Interviewer: What is the target, and where does the binder sit?

Designer: It is a cupin domain-containing protein from a Dadabacteria bacterium. The binder, a nanobody, is modelled against a patch of strands and neighbouring loop residues. Every structure and binding outcome here comes from computation, not experiment.

Interviewer: The target sequence is: MHVKKIDDIESEVLESANGVSRQMLIGPDEGPNFSMRKLVIEPGGGIPAHTSGAEHEQYVLGGTARVGIGDQVYEVAKGDIVFIPAGELHWYEAYGEEPFELLSVLPNRDNEMVFAK

The starting nanobody is: EVQLVESGGGLVEAGGSLRLSCVASGLTVEDYAMAWFRQVPGQEREFVSHISRIGNVAYYADSVKGRFTISRDNAKNAMYLQMNELKPDDTAVYYCAAQRFRALAINNPDAYAFWGQGTQVTVSS

Co-folded model of the target and the binder:
């Protein structure tokens, strides 16, 4: 499929995180170099601190969150752009009354999440 | 002219409590994300706590989480820091600050354009 509707794409719960679901918009079987995914974090939810060998290019579609990148903490909202360097420790904490919605593009190689202990 | 004035510092025994106040003039506290930083002489300012402009959502440095509570009173144009279970390591000059540069990290002093003169907190063992 070359054109898809986001409402037709299955959402999967990320059990390693709190209140987080993911839609694989363009997976590795369709795009061999990059994947595109949408993440939704419910209010009060988050993704624990982790690293990935792959850089992340992200666009905030809605909601608000705090984002940790290395030892820095940022507040992000709709329209903000987030870059996570490869290997950088990062985490997300959604707040406010609306879900935090994030578009994330990353390389297919070395992109597994490694959670900090 | 913008002025932030801290008060409520003093000498307290370890385990005690203090409440710091930051009263603003020349700016409306409701329109800003606000923060507390602290500084020991000869060291750089250390992030303590932040309160978001929207939603009044607090964030704390690990060293104070669970012991300190930041809050805001828009009617009094003020921000507060309730400090409980104080430790000798909490001894410092405490500064309130108003955030100007949203693209900078909330725990980076460079994100803040307006600073108070500071209030001394001394915790004896």
């Amino acid at each position: 499929m070359h054109v898809k509707k986001i409402d037709d794409i299955e959402s999967e719960v990320l059990e390693s995180a709190n209140g987080v679901s993911r839609q694989m918009l363009i997976g590795p079987d369709e795009g061999p170099n990059f994947s595109m995914r949408k993440l939704v974090i419910e209010p009060g939810g988050g993704i624990p601190a982790h690293t990935s060998g792959a850089e992340h290019e992200q666009y905030v579609l809605g909601g608000t969150a705090r984002v940790g990148i290395g030892d820095q903490v940022y507040e992000v909202a709709k329209g903000d752009i987030v870059f996570i360097p490869a290997g950088e420790l990062h985490w997300y904490e959604a707040y406010g009354e609306e879900p935090f919605e994030l578009l994330s593009v990353l390389p297919n190689r070395d992109n597994e999440m490694v959670f900090a202990k | 002219e913008v002025q932030l004035v801290e008060s409520g510092g003093g000498l307290v025994e370890a385990g005690g409590s203090l409440r710091l106040s930051c009263v603003a003039s020349g700016l409306t506290v409701e329109d800003y994300a606000m923060a507390w930083f602290r500084q020991v002489p000869g060291q750089e300012r250390e992030f303590v706590s932040h309160i978001s402009r929207i939603g009044n959502v607090a964030y704390y440095a690990d060293s104070v989480k669970g012991r300190f509570t930041i809050s805001r009173d828009n009617a009094k144009n003020a921000m507060y820091l309730q400090m409980n279970e104080l430790k000798p390591d909490d001894t410092a000059v405490y500064y309130c600050a108003a955030q100007r540069f949203r693209a900078l990290a909330i725990n980076n002093p460079d994100a803040y354009a307006f600073w108070g003169q500071g209030t001394q907190v001394t915790v004896s063992s």

What does the binder substitution I106A do?

Designer: I106, in CDR3, lies against target V73 and E75 and forms a backbone-to-backbone hydrogen bond with V73. The variant is predicted to bind far more weakly than the starting design, our reference. No reliable pose emerges. Alanine could make the same hydrogen bond, so the likely loss is side-chain packing.

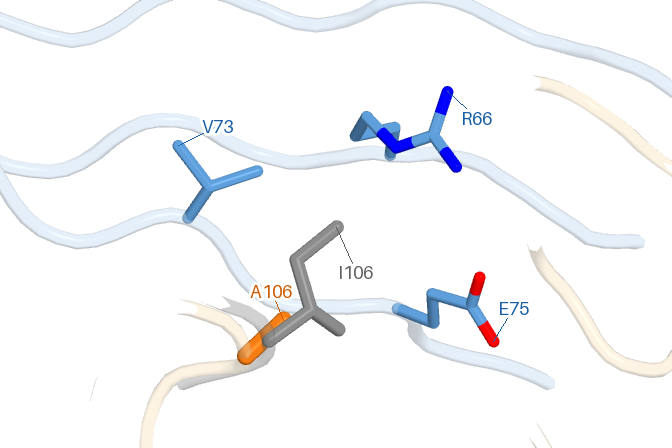
Binder I106A is shown with the old side chain gray, the new one orange, and target R66, V73 and E75 blue. In every panel, a dashed line is a polar contact in that particular model; only those that persist from model to model count as bonds in the text.

Interviewer: And Y59W, in CDR2?

Designer: Y59 rests against target R66, V73 and W91. Tryptophan is predicted to weaken binding. It touches the same residues, but binder I106 loses its contact with target E75, suggesting that the larger ring disturbs the neighbouring fit.

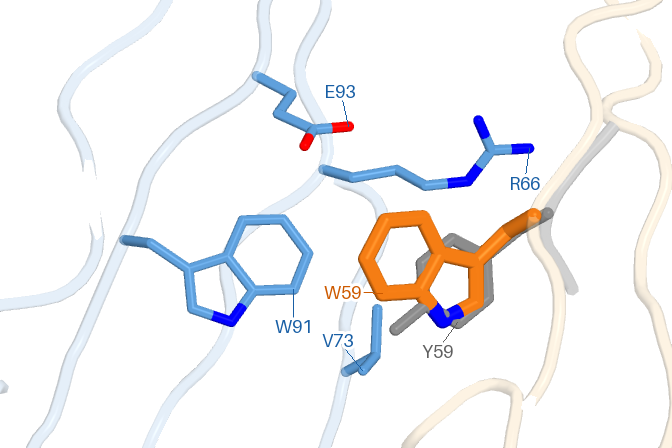
Binder Y59W appears with target R66, V73, W91 and E93.

Interviewer: What about S52L?

Designer: S52, also in CDR2, only grazes target E75 and Y95. The predicted effect is strongly negative. The nanobody has no dependable placement, perhaps because leucine needs more room than this position offers.

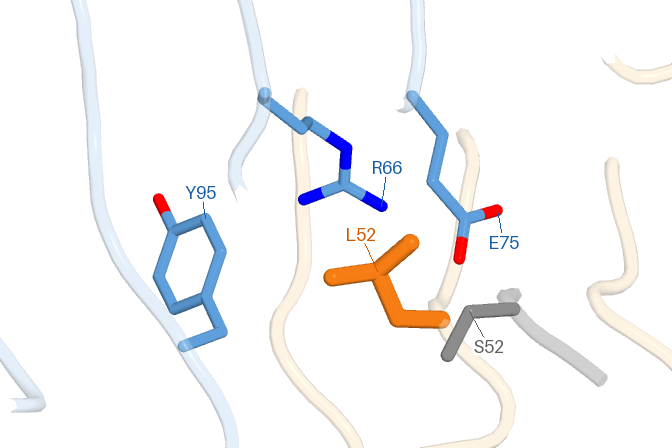
Binder S52L appears with target R66, E75 and Y95.

Interviewer: How does Y59N fare?

Designer: It removes the ring that meets target R66, V73 and W91, and the modelled interaction gets much weaker. No convincing pose remains. A short, polar amide probably cannot cover the surface that tyrosine does.

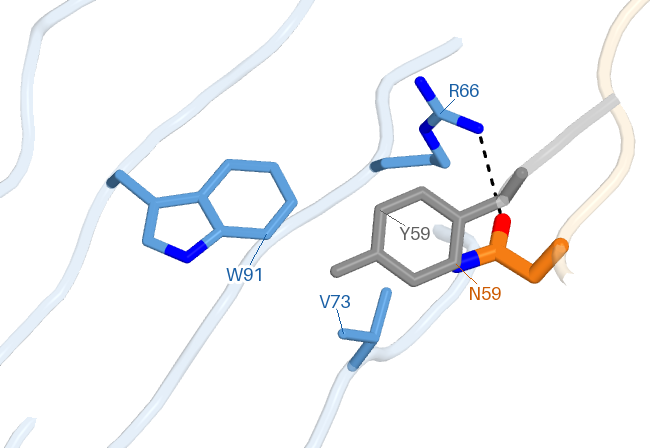
Binder Y59N is shown with target R66, V73 and W91.

Interviewer: What happens with A105M?

Designer: A105, in CDR3, nestles against target Q72 and Y74. Methionine is predicted to be highly deleterious. It keeps those contacts, but the pose shifts: binder R102 loses its salt bridge to target D80, and binder I106 leaves target E75. The longer side chain seems to push the loop out of place.

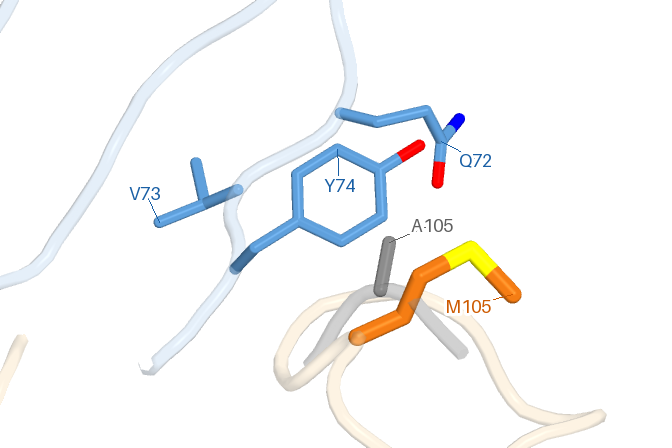
Binder A105M is shown with target Q72, V73 and Y74.

Interviewer: And I106V?

Designer: This shortens the isoleucine lying on target V73 and E75, and is predicted to weaken binding greatly. As with alanine, the pose is uncertain. Valine is still branched and hydrophobic, so isoleucine's extra reach appears to matter.

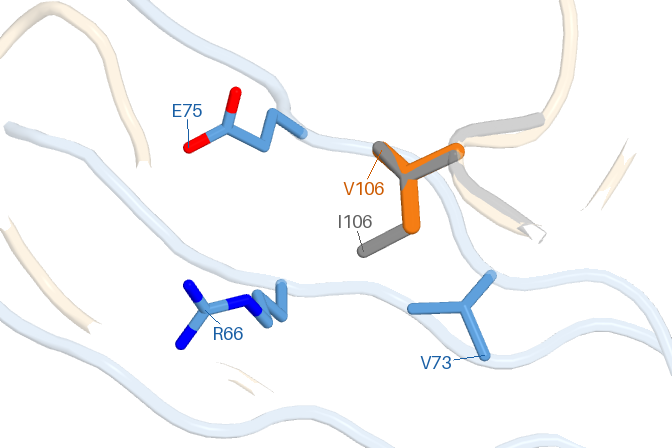
Binder I106V appears with target R66, V73 and E75.

Interviewer: What does R102F do?

Designer: R102, in CDR3, forms the salt bridge with target D80. The variant is predicted to bind much more weakly. It cannot be placed with confidence, plausibly because phenylalanine offers no charge to pair with the aspartate.

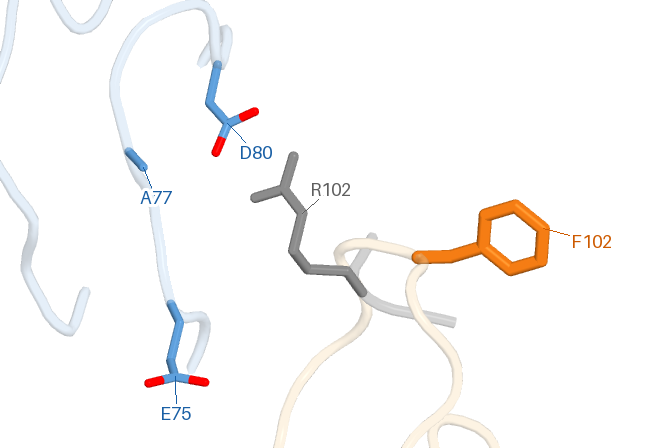
Binder R102F is drawn with target E75, A77 and D80.

Interviewer: And R102V, at the same position?

Designer: Again the partner of target D80 is replaced, and the predicted effect is strongly negative. Valine merely brushes target E75. Since both a large and a small hydrophobic residue fare badly, the missing salt bridge is the likelier cause than size.

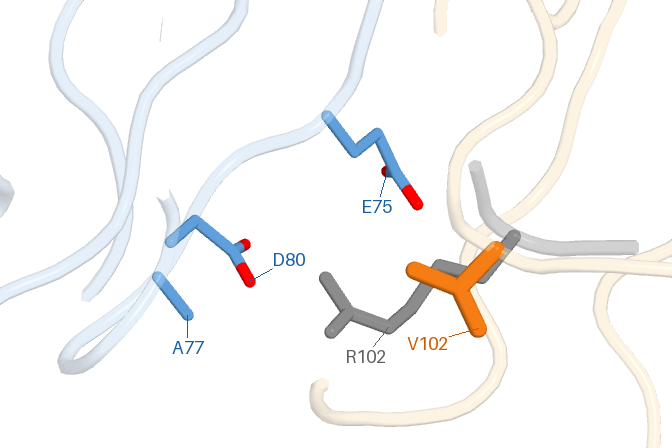
Binder R102V is drawn with target E75, A77 and D80.

Interviewer: What about N107L?

Designer: N107, in CDR3, hydrogen-bonds to the backbone of target D71 and V73 and leans on V73. With leucine, the modelled interaction gets weaker. Leucine touches target Q72 and V73, and binder L104 gains a backbone hydrogen bond with target E75. However, binder R102 loses its bridge to target D80, and binder A105 its contact with target Q72. Asparagine's amide probably positions the loop in a way leucine cannot.

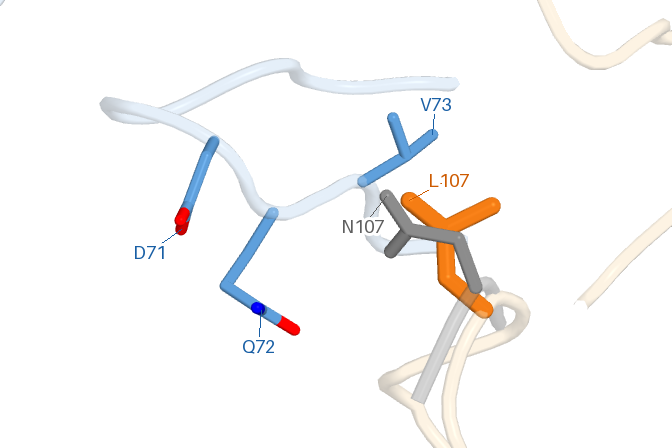
Binder N107L appears with target D71, Q72 and V73.

Interviewer: How does A58P fare?

Designer: A58, in CDR2, makes only glancing contact with target R66. Proline is predicted to strengthen binding, and this variant becomes the reference. Its backbone now hydrogen-bonds to R66. Proline restricts backbone motion, which may hold its carbonyl toward the arginine.

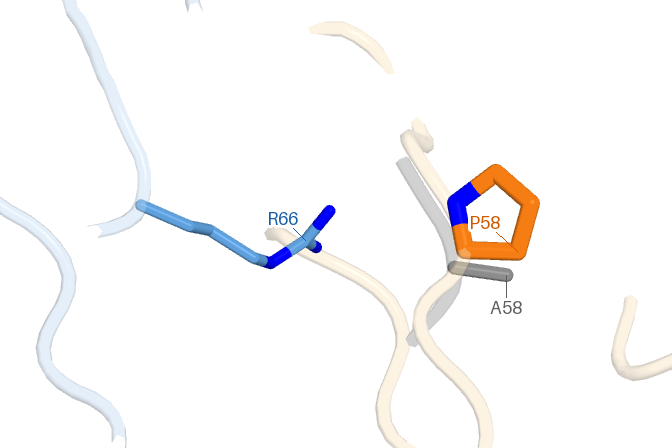
Binder A58P is shown with target R66.

Interviewer: And V57S, next door?

Designer: In the new reference, V57 lies against target Y95, and its backbone hydrogen-bonds to target R66. The variant is predicted to bind more tightly, so the reference becomes V57S+A58P. Serine keeps the Y95 contact and also hydrogen-bonds to R66. A small polar residue may suit the arginine's surroundings better than valine.

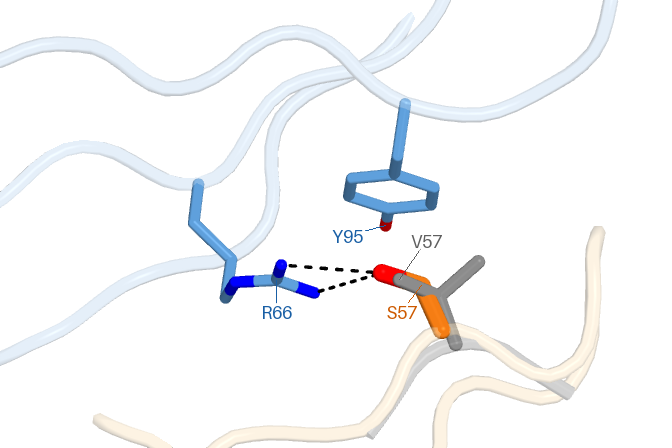
Binder V57S is shown with target R66 and Y95.

Interviewer: What happens with A103L?

Designer: A103, in CDR3, scarcely reaches target Y74. The substitution is predicted to be beneficial and joins the reference. Leucine only skims target Y74 and D80, so the contacts do not explain the gain.

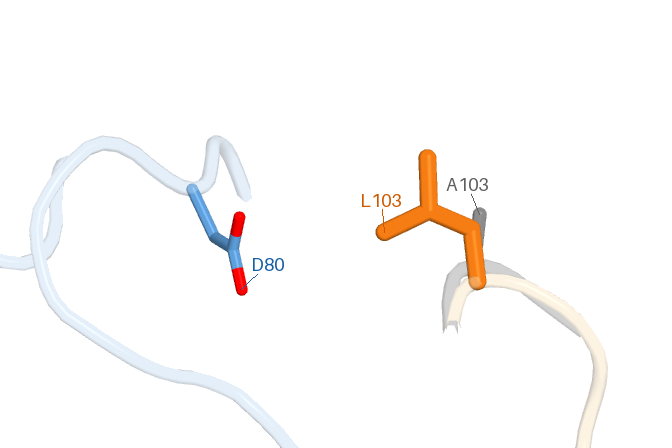
Binder A103L appears with target D80.

Interviewer: What does F101N do?

Designer: F101, also in CDR3, has no consistent contact with the target. The substitution is predicted to be roughly neutral, and the reference keeps phenylalanine. Asparagine finds no lasting partner either, which fits a position outside the interface.

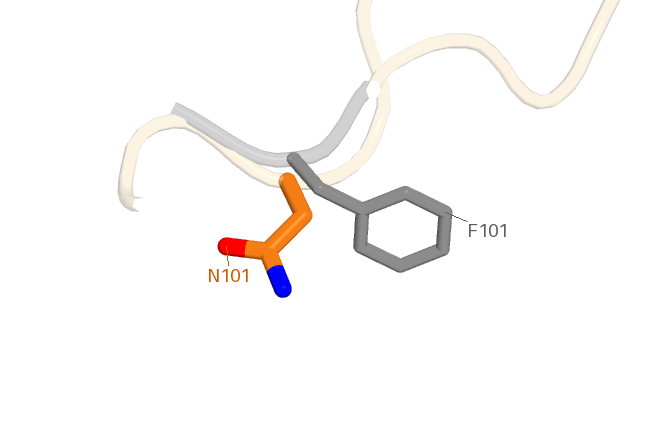
Binder F101N is shown with no target residue near enough to draw.

Interviewer: And Y59R?

Designer: Tyrosine still sits against target R66, V73 and W91. With arginine, the modelled interaction gets far weaker. No trustworthy pose emerges. Losing the ring probably costs packing, and a positive charge may also be repelled by R66.

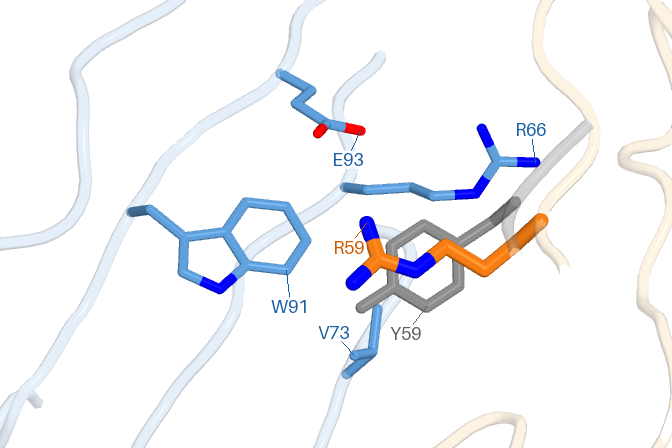
Binder Y59R is drawn with target R66, V73, W91 and E93.

Interviewer: What about R102D?

Designer: The arginine still pairs with target D80, and aspartate is predicted to weaken binding. It makes no stable target contact, presumably because a negative side chain cannot partner another. The drop is milder than with phenylalanine or valine, but those are compared with a different reference.

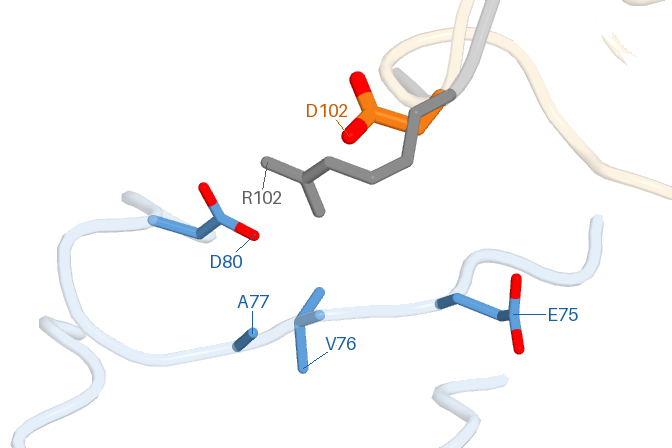
Binder R102D appears with target E75, V76, A77 and D80.

Interviewer: How does A105S fare?

Designer: A105 remains tucked against target Q72 and Y74. Serine is predicted to be strongly deleterious. It keeps both contacts and adds a hydrogen bond to Q72, so the contacts do not account for the result. Burying a hydroxyl may cost more than that bond returns.

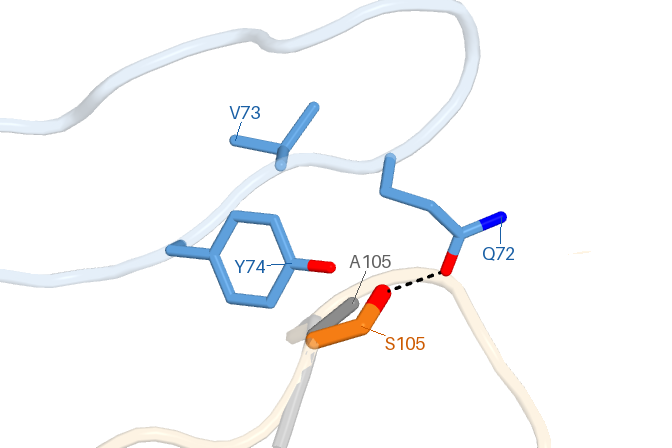
Binder A105S is shown with target Q72, V73 and Y74.

Interviewer: Which design comes out best overall?

Designer: V57S+A58P+A103L, which has a confidently modelled interface and is predicted to bind far more tightly than the start. In it, binder H50 also rests against target E75, and binder S52 against target Y95.

Its sequence is: EVQLVESGGGLVEAGGSLRLSCVASGLTVEDYAMAWFRQVPGQEREFVSHISRIGNSPYYADSVKGRFTISRDNAKNAMYLQMNELKPDDTAVYYCAAQRFRLLAINNPDAYAFWGQGTQVTVSS

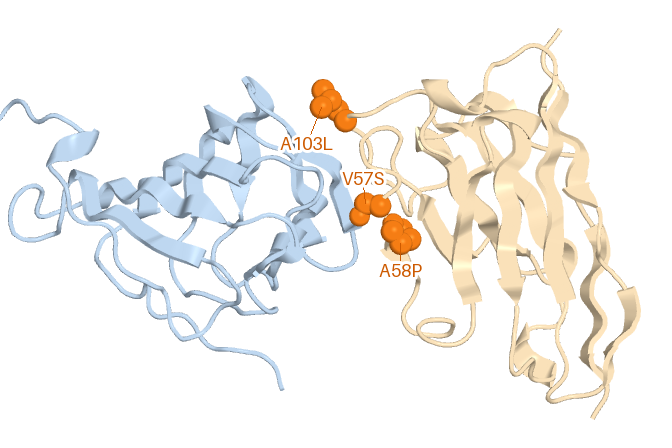
The final complex shows the target pale blue, the binder pale orange, and side chains that differ from the start as orange spheres.

Interviewer: So what does this target want from a binder?

Designer: In CDR3, the predictions favor arginine at 102 to pair with target D80, a small nonpolar alanine at 105 against target Q72 and Y74, isoleucine at 106 across target V73 and E75, and asparagine at 107 to hydrogen-bond to the target backbone. Leucine at 103 is favored too, for unclear reasons.

In CDR2, they favor tyrosine at 59 against target R66, V73 and W91, with serine at 57 and proline at 58 hydrogen-bonding to R66.

They argue against leucine's bulk at 52, extra size or polarity at 105, shortening 106, and removing the positive charge at 102 or the amide at 107. At 59, a larger ring, a short amide and a positive charge all fall short. The predicted gains come from keeping these main contacts and adjusting the residues beside them.